Fitting a nanobody to a winged helix-turn-helix domain

How does a binder cover a ridge of proline and tryptophan while accommodating the charges and exposed backbone around it? That is the problem posed by this site on a winged helix-turn-helix domain-containing protein from an unclassified Sulfuricurvum.

The target sequence: MTPTTKRTGMVQTVLEWLKSGREITALEAARMWDELNLRNKISILRADGWPIHSREEKHNGKVFKVYFLDGCKNA

The starting nanobody: QVQLQESGGGLVQAGGSLRLSCAASGSTSPIQGTGWYRQAPGKQRELVAVIGKTFTYYADSVKGRFTISRDNAKNTVYLQMDSLRPEDTAVYYCNADQGGGTYRFYWGQGTQVTVSS

In silico complex, binder last:
Amino acid sequence: MTPTTKRTGMVQTVLEWLKSGREITALEAARMWDELNLRNKISILRADGWPIHSREEKHNGKVFKVYFLDGCKNA
Amino acid sequence: QVQLQESGGGLVQAGGSLRLSCAASGSTSPIQGTGWYRQAPGKQRELVAVIGKTFTYYADSVKGRFTISRDNAKNTVYLQMDSLRPEDTAVYYCNADQGGGTYRFYWGQGTQVTVSS
């Protein structure tokens, strides 16, 4: 049993994922973390001052957002 | 409409220091978050440092050498760069969120930093 000494929230989980240089989409957040409201978490981080960028991608006729903090892929 | 102007770049020898400034204009609100990015030729633009409401963040490559700070009265963010290395050579850009709840980032034109060995 891990000691419960660190406050762990989904907002922090998303932040650590992005700080590692990885990207995130709503589908991935749902699959990996059961997080169904990624946009809310991104909004919280942006309000704190994190410069989380996004781009749109199209797959199978659907448009979705990809969020990222580092490595601006489509400058 | 917010406009950002970077300044303070230049040519410096390795081990030297520069202080970059990012002055914001055209806003009636203080800018909420400001990041410094850099882009070397042929590389992706990378995040260098962030100053937020309650935190600062530094990329591993610059920790201990760079310091980000803010002067809200001047609506200006600074990046103090010490112990510069040739690999710090890049165009440095500031990026700021105007606030207002909607994600809306503004970029400056960039300032060249060149570190010679």
């Amino acid at each position: 049993m891990t000691p419960t000494t660190k406050r762990t929230g989904m907002v922090q989980t998303v932040l650590e994922w992005l700080k590692s240089g990885r990207e995130i989409t709503a589908l991935e957040a749902a699959r990996m973390w059961d997080e169904l409201n990624l946009r809310n978490k991104i909004s919280i981080l942006r309000a704190d001052g994190w410069p989380i960028h996004s781009r749109e991608e199209k797959h199978n006729g659907k448009v979705f957002k990809v969020y990222f903090l580092d490595g601006c892929k489509n400058a | 409409q917010v406009q950002l102007q970077e300044s303070g770049g230049g040519l410096v020898q390795a081990g030297g220091s520069l202080r970059l400034s990012c002055a914001a204009s055209g806003s009636t609100s203080p800018i909420q978050g400001t990041g410094w990015y850099r882009q070397a030729p042929g590389k992706q633009r990378e995040l260098v440092a962030v100053i937020g409401k309650t935190f600062t963040y530094y990329a591993d490559s610059v920790k201990g050498r760079f310091t980000i700070s803010r002067d809200n009265a001047k609506n200006t963010v600074y990046l103090q760069m010490d112990s510069l290395r040739p690999e710090d050579t890049a165009v440095y850009y500031c990026n700021a969120d105007q606030g207002g709840g909607t994600y809306r980032f503004y970029w400056g034109q960039g300032t060249q930093v060149t570190v010679s060995s």

Every structure here is a computed model, and every outcome a prediction rather than a measurement. Numbering runs sequentially along each chain, not by an antibody scheme. Residues belong to the nanobody unless marked as the target's.

1. Q: Tyr57 in CDR2 rests against target Lys19 and Trp50. Which way, if any, does Tyr57→Phe move binding? A: Neither way; predicted binding stays put, and tyrosine remains. Phenylalanine keeps both contacts, suggesting that the hydroxyl adds little.

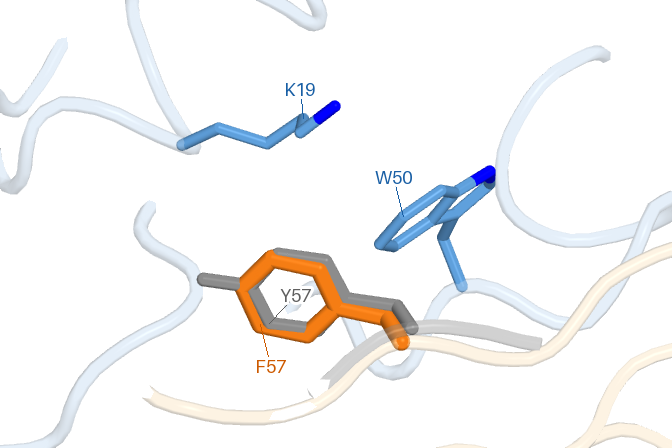
Tyr57→Phe beside target Lys19 and Trp50, with the old side chain gray, the new one orange and target residues blue. Only one of the repeated predictions is pictured each time, with dashes for its possible hydrogen bonds; the text counts only contacts that most of the models share.

2. Q: Phe105 in CDR3 covers target Pro51, Ile52 and His53. Does binding go down after Phe105→Thr? A: No, it is predicted to rise, and the change carries forward. Threonine touches only target His53, which trades a hydrogen bond with Tyr37 for one with Asp97, while Arg45 forms a salt bridge with target Asp70. The smaller side chain may let the surrounding surface settle differently.

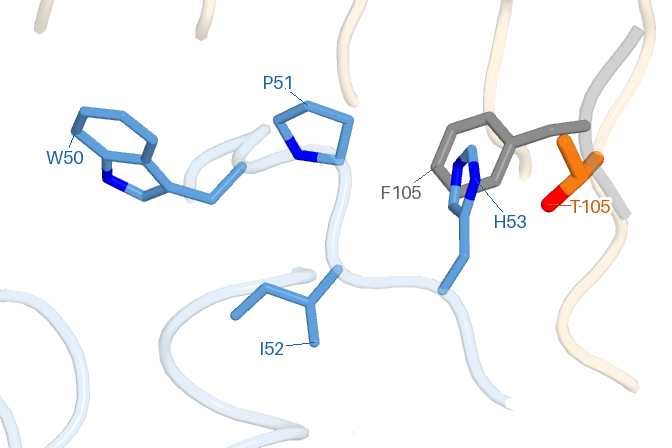
Phe105→Thr with target Trp50, Pro51, Ile52 and His53.

3. Q: Gln32 in CDR1 only grazes target Arg46 through Gly49. Does Gln32→Leu improve on the best design so far? A: Yes, modelled binding improves, so leucine stays. It settles against target Ala47, plausibly a better match for that methyl group than a polar amide.

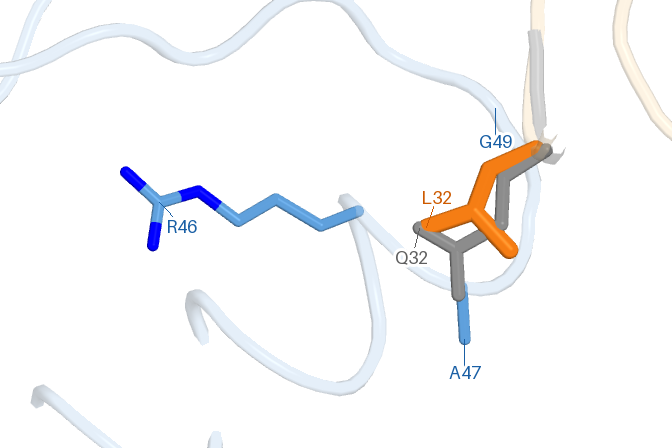
Gln32→Leu with target Arg46, Ala47 and Gly49.

4. Q: In CDR3, Gln98 has no lasting contact and Thr105 touches target His53. Would you keep or drop Gln98→His + Thr105→Leu? A: Drop it; predicted binding suffers badly. His98 finds no partner. Leu105 adds target Pro51, but Asp97 loses its hydrogen bond and Leu32 its packing. Neither change can be blamed alone.

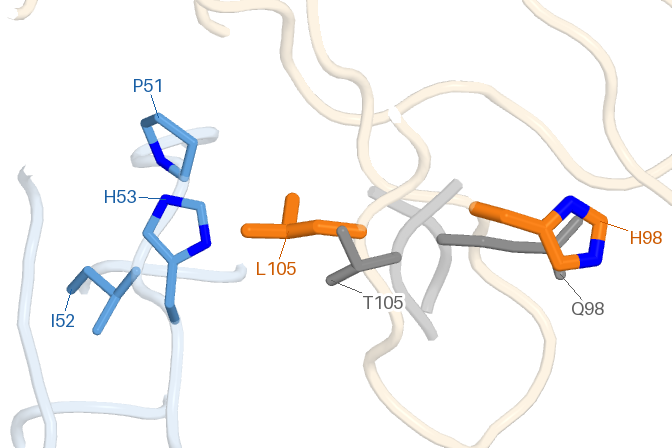
Gln98→His + Thr105→Leu with target Pro51, Ile52 and His53.

5. Q: Lys53 in CDR2 touches target Asp48 and pairs with its backbone, while Thr105 meets target His53. Lys53→Arg + Thr105→Leu would impair recognition: true? A: True, modelled recognition weakens. Arg53 gains a salt bridge to target Asp48, yet the same Asp97 and Leu32 contacts vanish. Leu105, shared with the previous candidate, is a reasonable suspect.

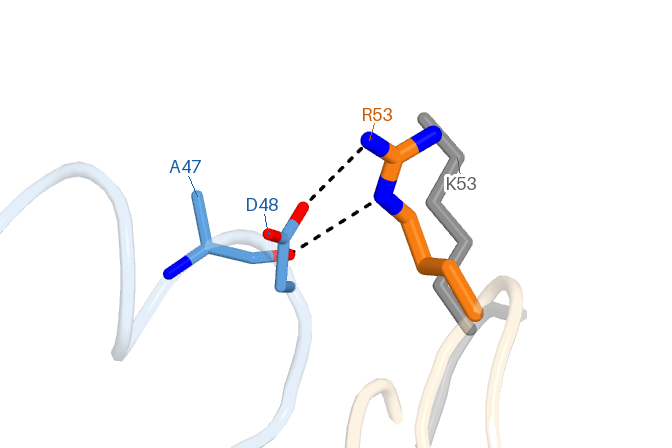
Lys53→Arg with target Ala47 and Asp48.

6. Q: In CDR3, Asp97 hydrogen-bonds to target His53, and Tyr103 leans on target Arg46 and His53. Which way does Asp97→Ala + Tyr103→Trp move binding? A: Upward in the prediction, and both changes carry forward. Trp103 spans target Arg46, Pro51 and Ile52. Ala97 makes no lasting contact, but framework Tyr37 now hydrogen-bonds to the target's His53 and Leu69 backbone. Together these gains may outweigh the lost Leu32 packing and Arg45 salt bridge.

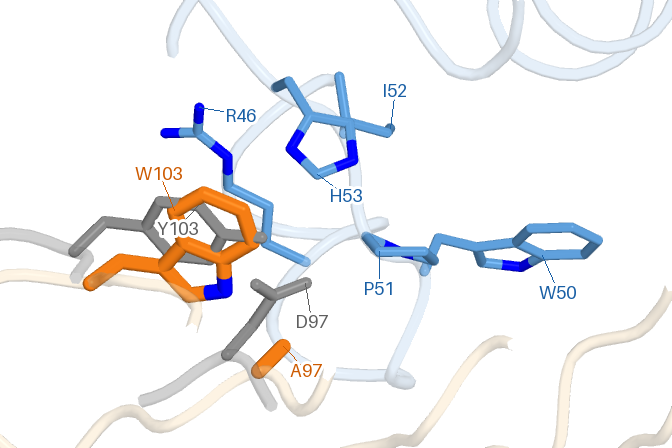
Asp97→Ala + Tyr103→Trp with target Arg46 and Trp50 through His53.

7. Q: Pro30 in CDR1 has no stable target contact. Does binding fall after Pro30→Gly? A: No, it is predicted to stay level, and proline remains. Glycine also finds no partner, which probably explains the indifference.

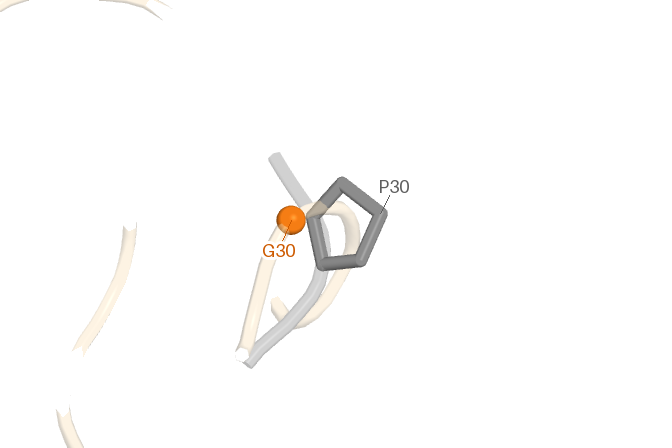
Pro30→Gly, with no target residue near enough to draw.

8. Q: Phe55 in CDR2 lies across target Asp48, Gly49 and Trp50. Does Phe55→Trp beat the best design so far? A: No, computed binding declines. Tryptophan keeps that packing and adds hydrogen bonds to target Asp48, but Lys53 loses its backbone bond there. The larger ring may be harder to accommodate.

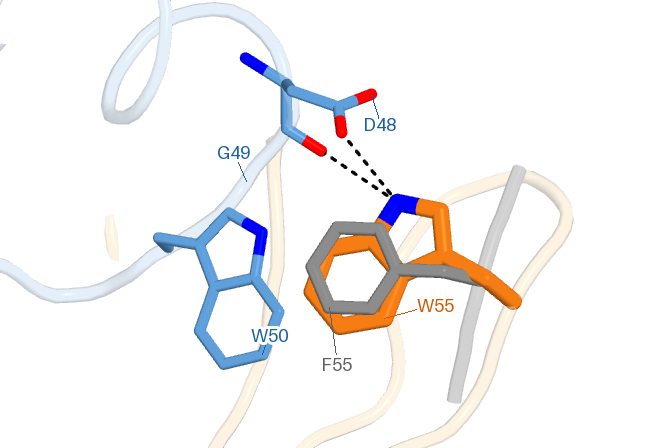
Phe55→Trp with target Asp48, Gly49 and Trp50.

9. Q: Gly33 in CDR1 just brushes target Gly49. Keep or drop Gly33→Lys? A: Drop it; predicted binding suffers severely. No reliable pose emerges, so contacts cannot explain the result, though a long side chain may simply lack room.

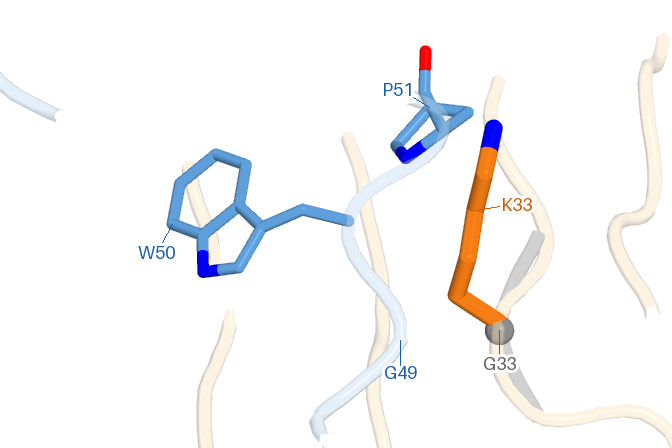
Gly33→Lys laid onto the earlier design's pose, with target Gly49, Trp50 and Pro51.

10. Q: Tyr57 sits against target Lys19 and Trp50, while Asn95 in CDR3 skims target Pro51 and His53. Tyr57→Arg + Asn95→Ala would impair recognition: true? A: True, and the predicted loss is large. Arg57 leaves target Trp50 and puts positive charge beside target Lys19, while Ala95 has no steady partner. The pose shifts and Tyr37 loses both hydrogen bonds. Repulsion is a plausible cause, though the changes are not separated.

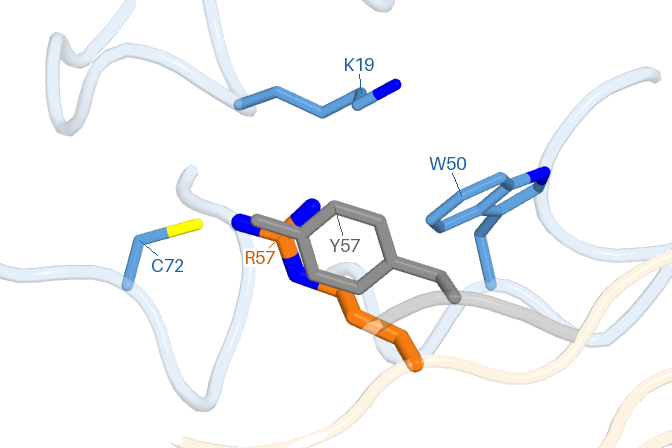
Tyr57→Arg with target Lys19, Trp50 and Cys72.

11. Q: Leu32 now only skims target Arg46 through Gly49, and Gly33 brushes target Gly49. Where does Leu32→Pro + Gly33→Tyr take binding? A: Sharply downward, by prediction. Pro32 loses touch, while Tyr33 covers target Ala47 through Gly49 and bonds to the backbone there. Thr105 leaves target His53. Adding proline and removing glycine may both strain the loop.

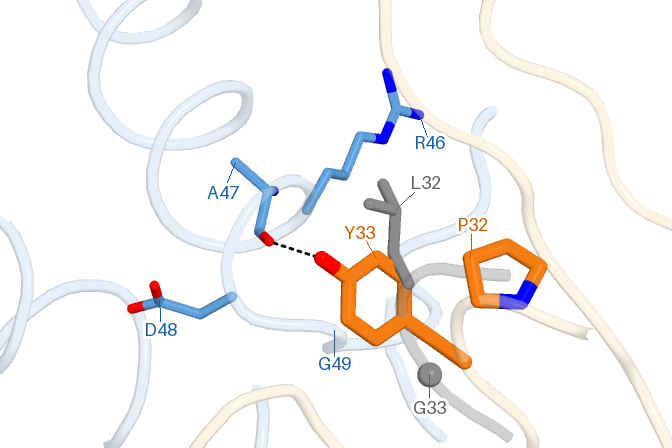
Leu32→Pro + Gly33→Tyr with target Arg46 through Gly49.

12. Q: Leu32 grazes target Arg46 through Gly49, as Asn95 does target Pro51 and His53. Does binding drop after Leu32→Met + Asn95→Leu? A: No, it holds level in the model, and neither change is kept. Met32 reaches target Ala47 and Leu95 meets target Pro51, perhaps offsetting the contact Thr105 loses with target His53.

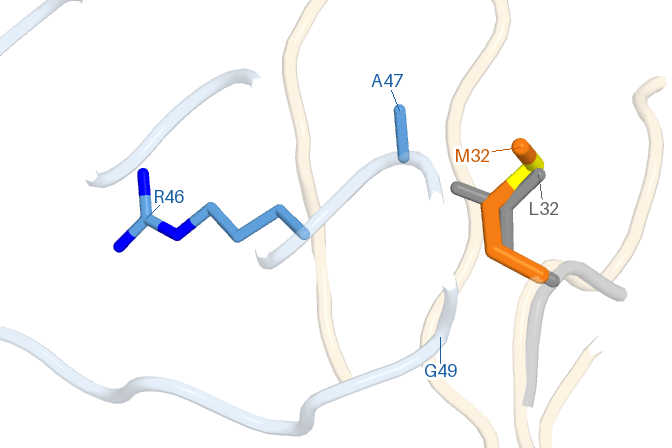
Leu32→Met with target Arg46, Ala47 and Gly49.

13. Q: Val50 in CDR2 nestles against target Trp50 and Pro51. Does Val50→Ala improve on the best design so far? A: No, predicted binding is on a par, so valine stays. Alanine scarcely reaches target Pro51, but a new hydrogen bond from Thr54 to target Asp48 may compensate.

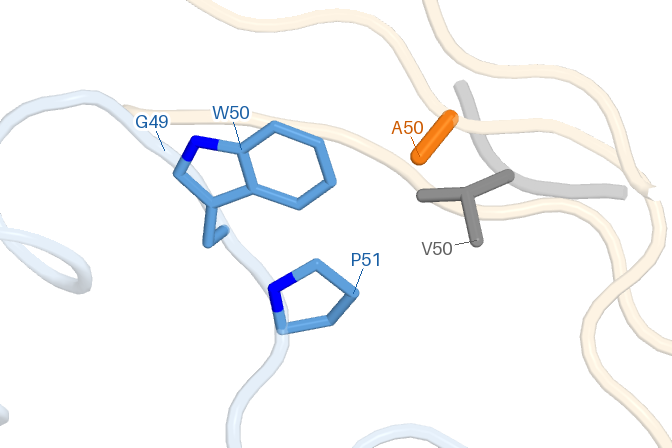
Val50→Ala with target Gly49, Trp50 and Pro51.

14. Q: Phe55 and Tyr57 together cover target Lys19 and Asp48 through Trp50. Would you keep Phe55→Met + Tyr57→Arg? A: Drop it; binding is expected to suffer greatly. There is no trustworthy pose to read contacts from. Losing two rings and placing arginine near a target lysine could both contribute.

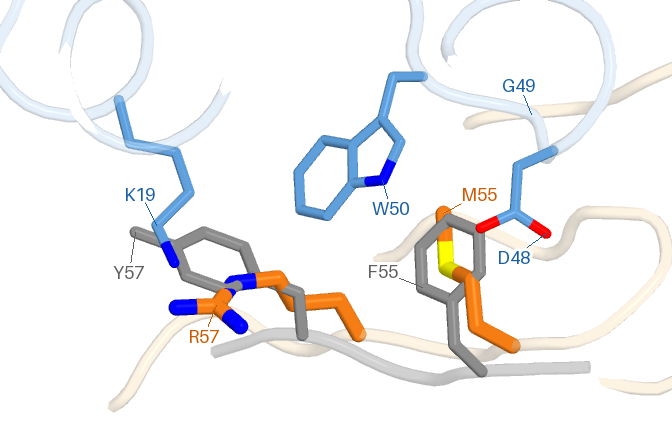
Phe55→Met + Tyr57→Arg with target Lys19, Asp48, Gly49 and Trp50.

15. Q: Gly33 makes only glancing contact with target Gly49. Gly33→Asn would impair recognition: true? A: True, modelled recognition is far poorer. Asparagine bonds to the backbone of target Gly49 and touches target Pro51, but Tyr37 and Lys53 lose their bonds to the target backbone. Even a modest side chain seems to disturb the fit.

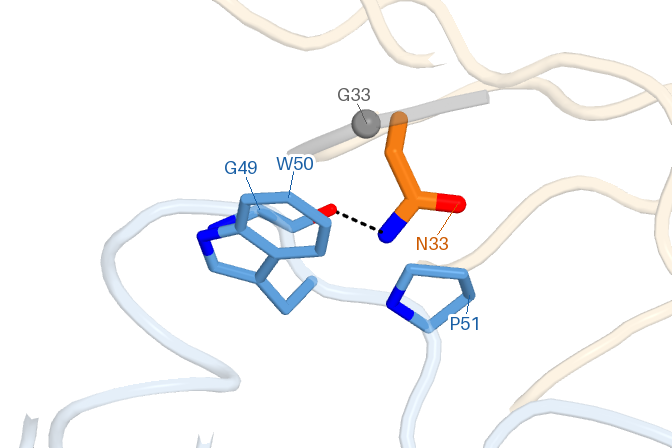
Gly33→Asn with target Gly49, Trp50 and Pro51.

16. Q: Gly33 borders target Gly49, and Trp103 covers target Arg46, Pro51 and Ile52. Which way does Gly33→Leu + Trp103→Glu move binding? A: Steeply downward in the prediction. Leu33 has no stable partner, while Glu103 forms salt bridges with target Arg46 and Lys65 and a hydrogen bond to target Ser54. These apparently cannot repay the combined loss of glycine and the broad ring.

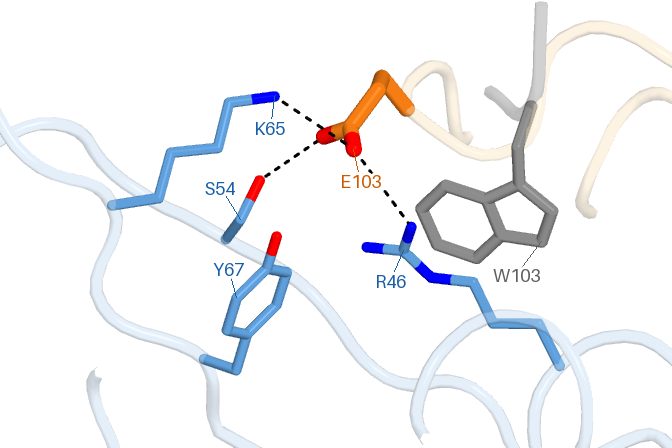
Trp103→Glu, with the old binder laid onto the new pose, beside target Arg46, Ser54, Lys65 and Tyr67.

17. Q: Val50 contacts target Trp50 and Pro51. Does binding go down after Val50→Phe? A: Yes, predicted binding falls a long way. The ring meets target Gly49 and Pro51, and Tyr37 loses both hydrogen bonds. Since alanine is tolerated here, excess bulk is the likely problem.

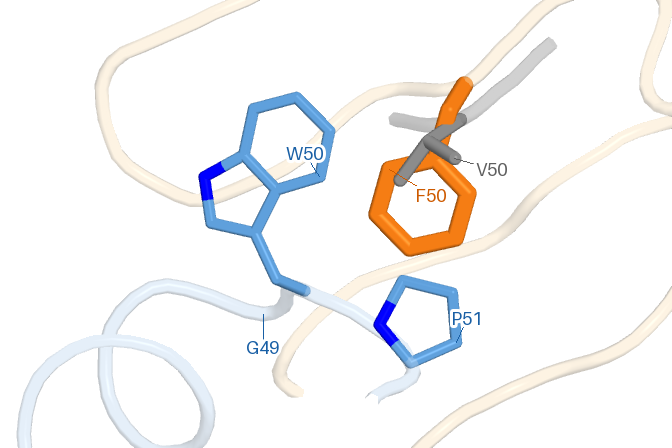
Val50→Phe with target Gly49, Trp50 and Pro51.

18. Q: Phe55 rests on target Asp48, Gly49 and Trp50. Does Phe55→Ile improve on the best design so far? A: No, computed binding is comparable, and phenylalanine stays. Isoleucine covers the same residues, so a ring appears optional. Lys53 loses its backbone bond here too, so that loss alone cannot explain the tryptophan result.

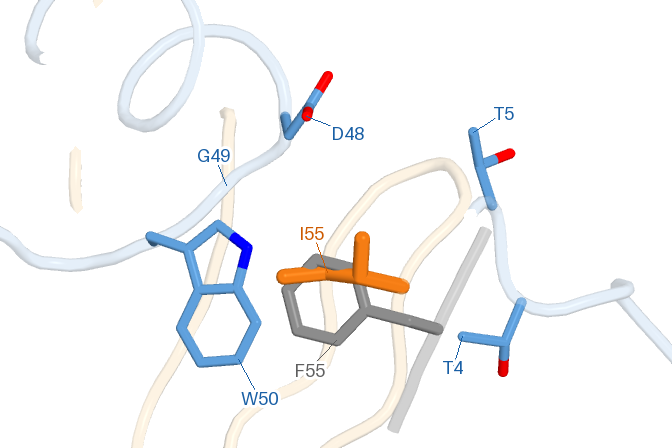
Phe55→Ile with target Thr4, Thr5, Asp48, Gly49 and Trp50.

The best design overall is candidate 6, which carries Gln32→Leu + Asp97→Ala + Tyr103→Trp + Phe105→Thr. It is predicted to bind far better than the start, with a confidently modelled interface.

Its sequence: QVQLQESGGGLVQAGGSLRLSCAASGSTSPILGTGWYRQAPGKQRELVAVIGKTFTYYADSVKGRFTISRDNAKNTVYLQMDSLRPEDTAVYYCNAAQGGGTWRTYWGQGTQVTVSS

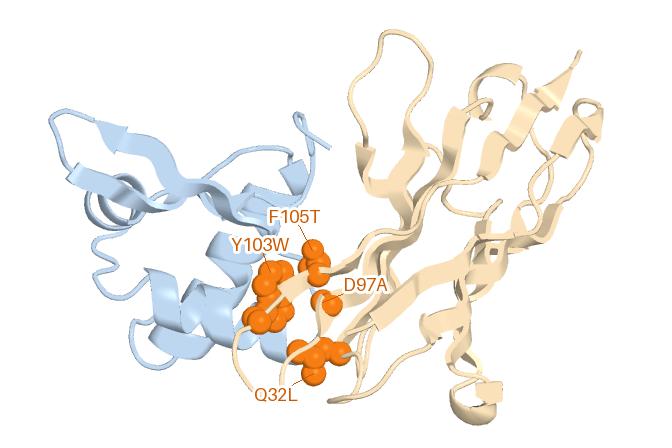
The final complex, with the target pale blue, the binder pale orange and the changed side chains as orange spheres.

What does this target want? The predictions favor nonpolar cover, carefully sized, around its Trp50 and Pro51. That means a small side chain at binder position 50, phenylalanine or isoleucine at 55, and an aromatic ring at 57. In CDR3 they favor Trp103 together with Ala97, and a compact Thr105 against target His53. Leucine does better than glutamine at 32, although its final contact is faint. The framework also carries the interface: Tyr37 hydrogen-bonds to target His53 and Leu69, while Gln44, Arg45, Leu47 and Trp107 line the target loop from Leu69 to Lys73.

The predictions also favor keeping Gly33, since every candidate that replaces it fares far worse. They argue against extra bulk at 50 or 55 and, less certainly because these appear only in paired changes, against arginine at 57 and leucine at 105. In these models, an added hydrogen bond or salt bridge is no assurance of better binding when the surrounding fit is disturbed.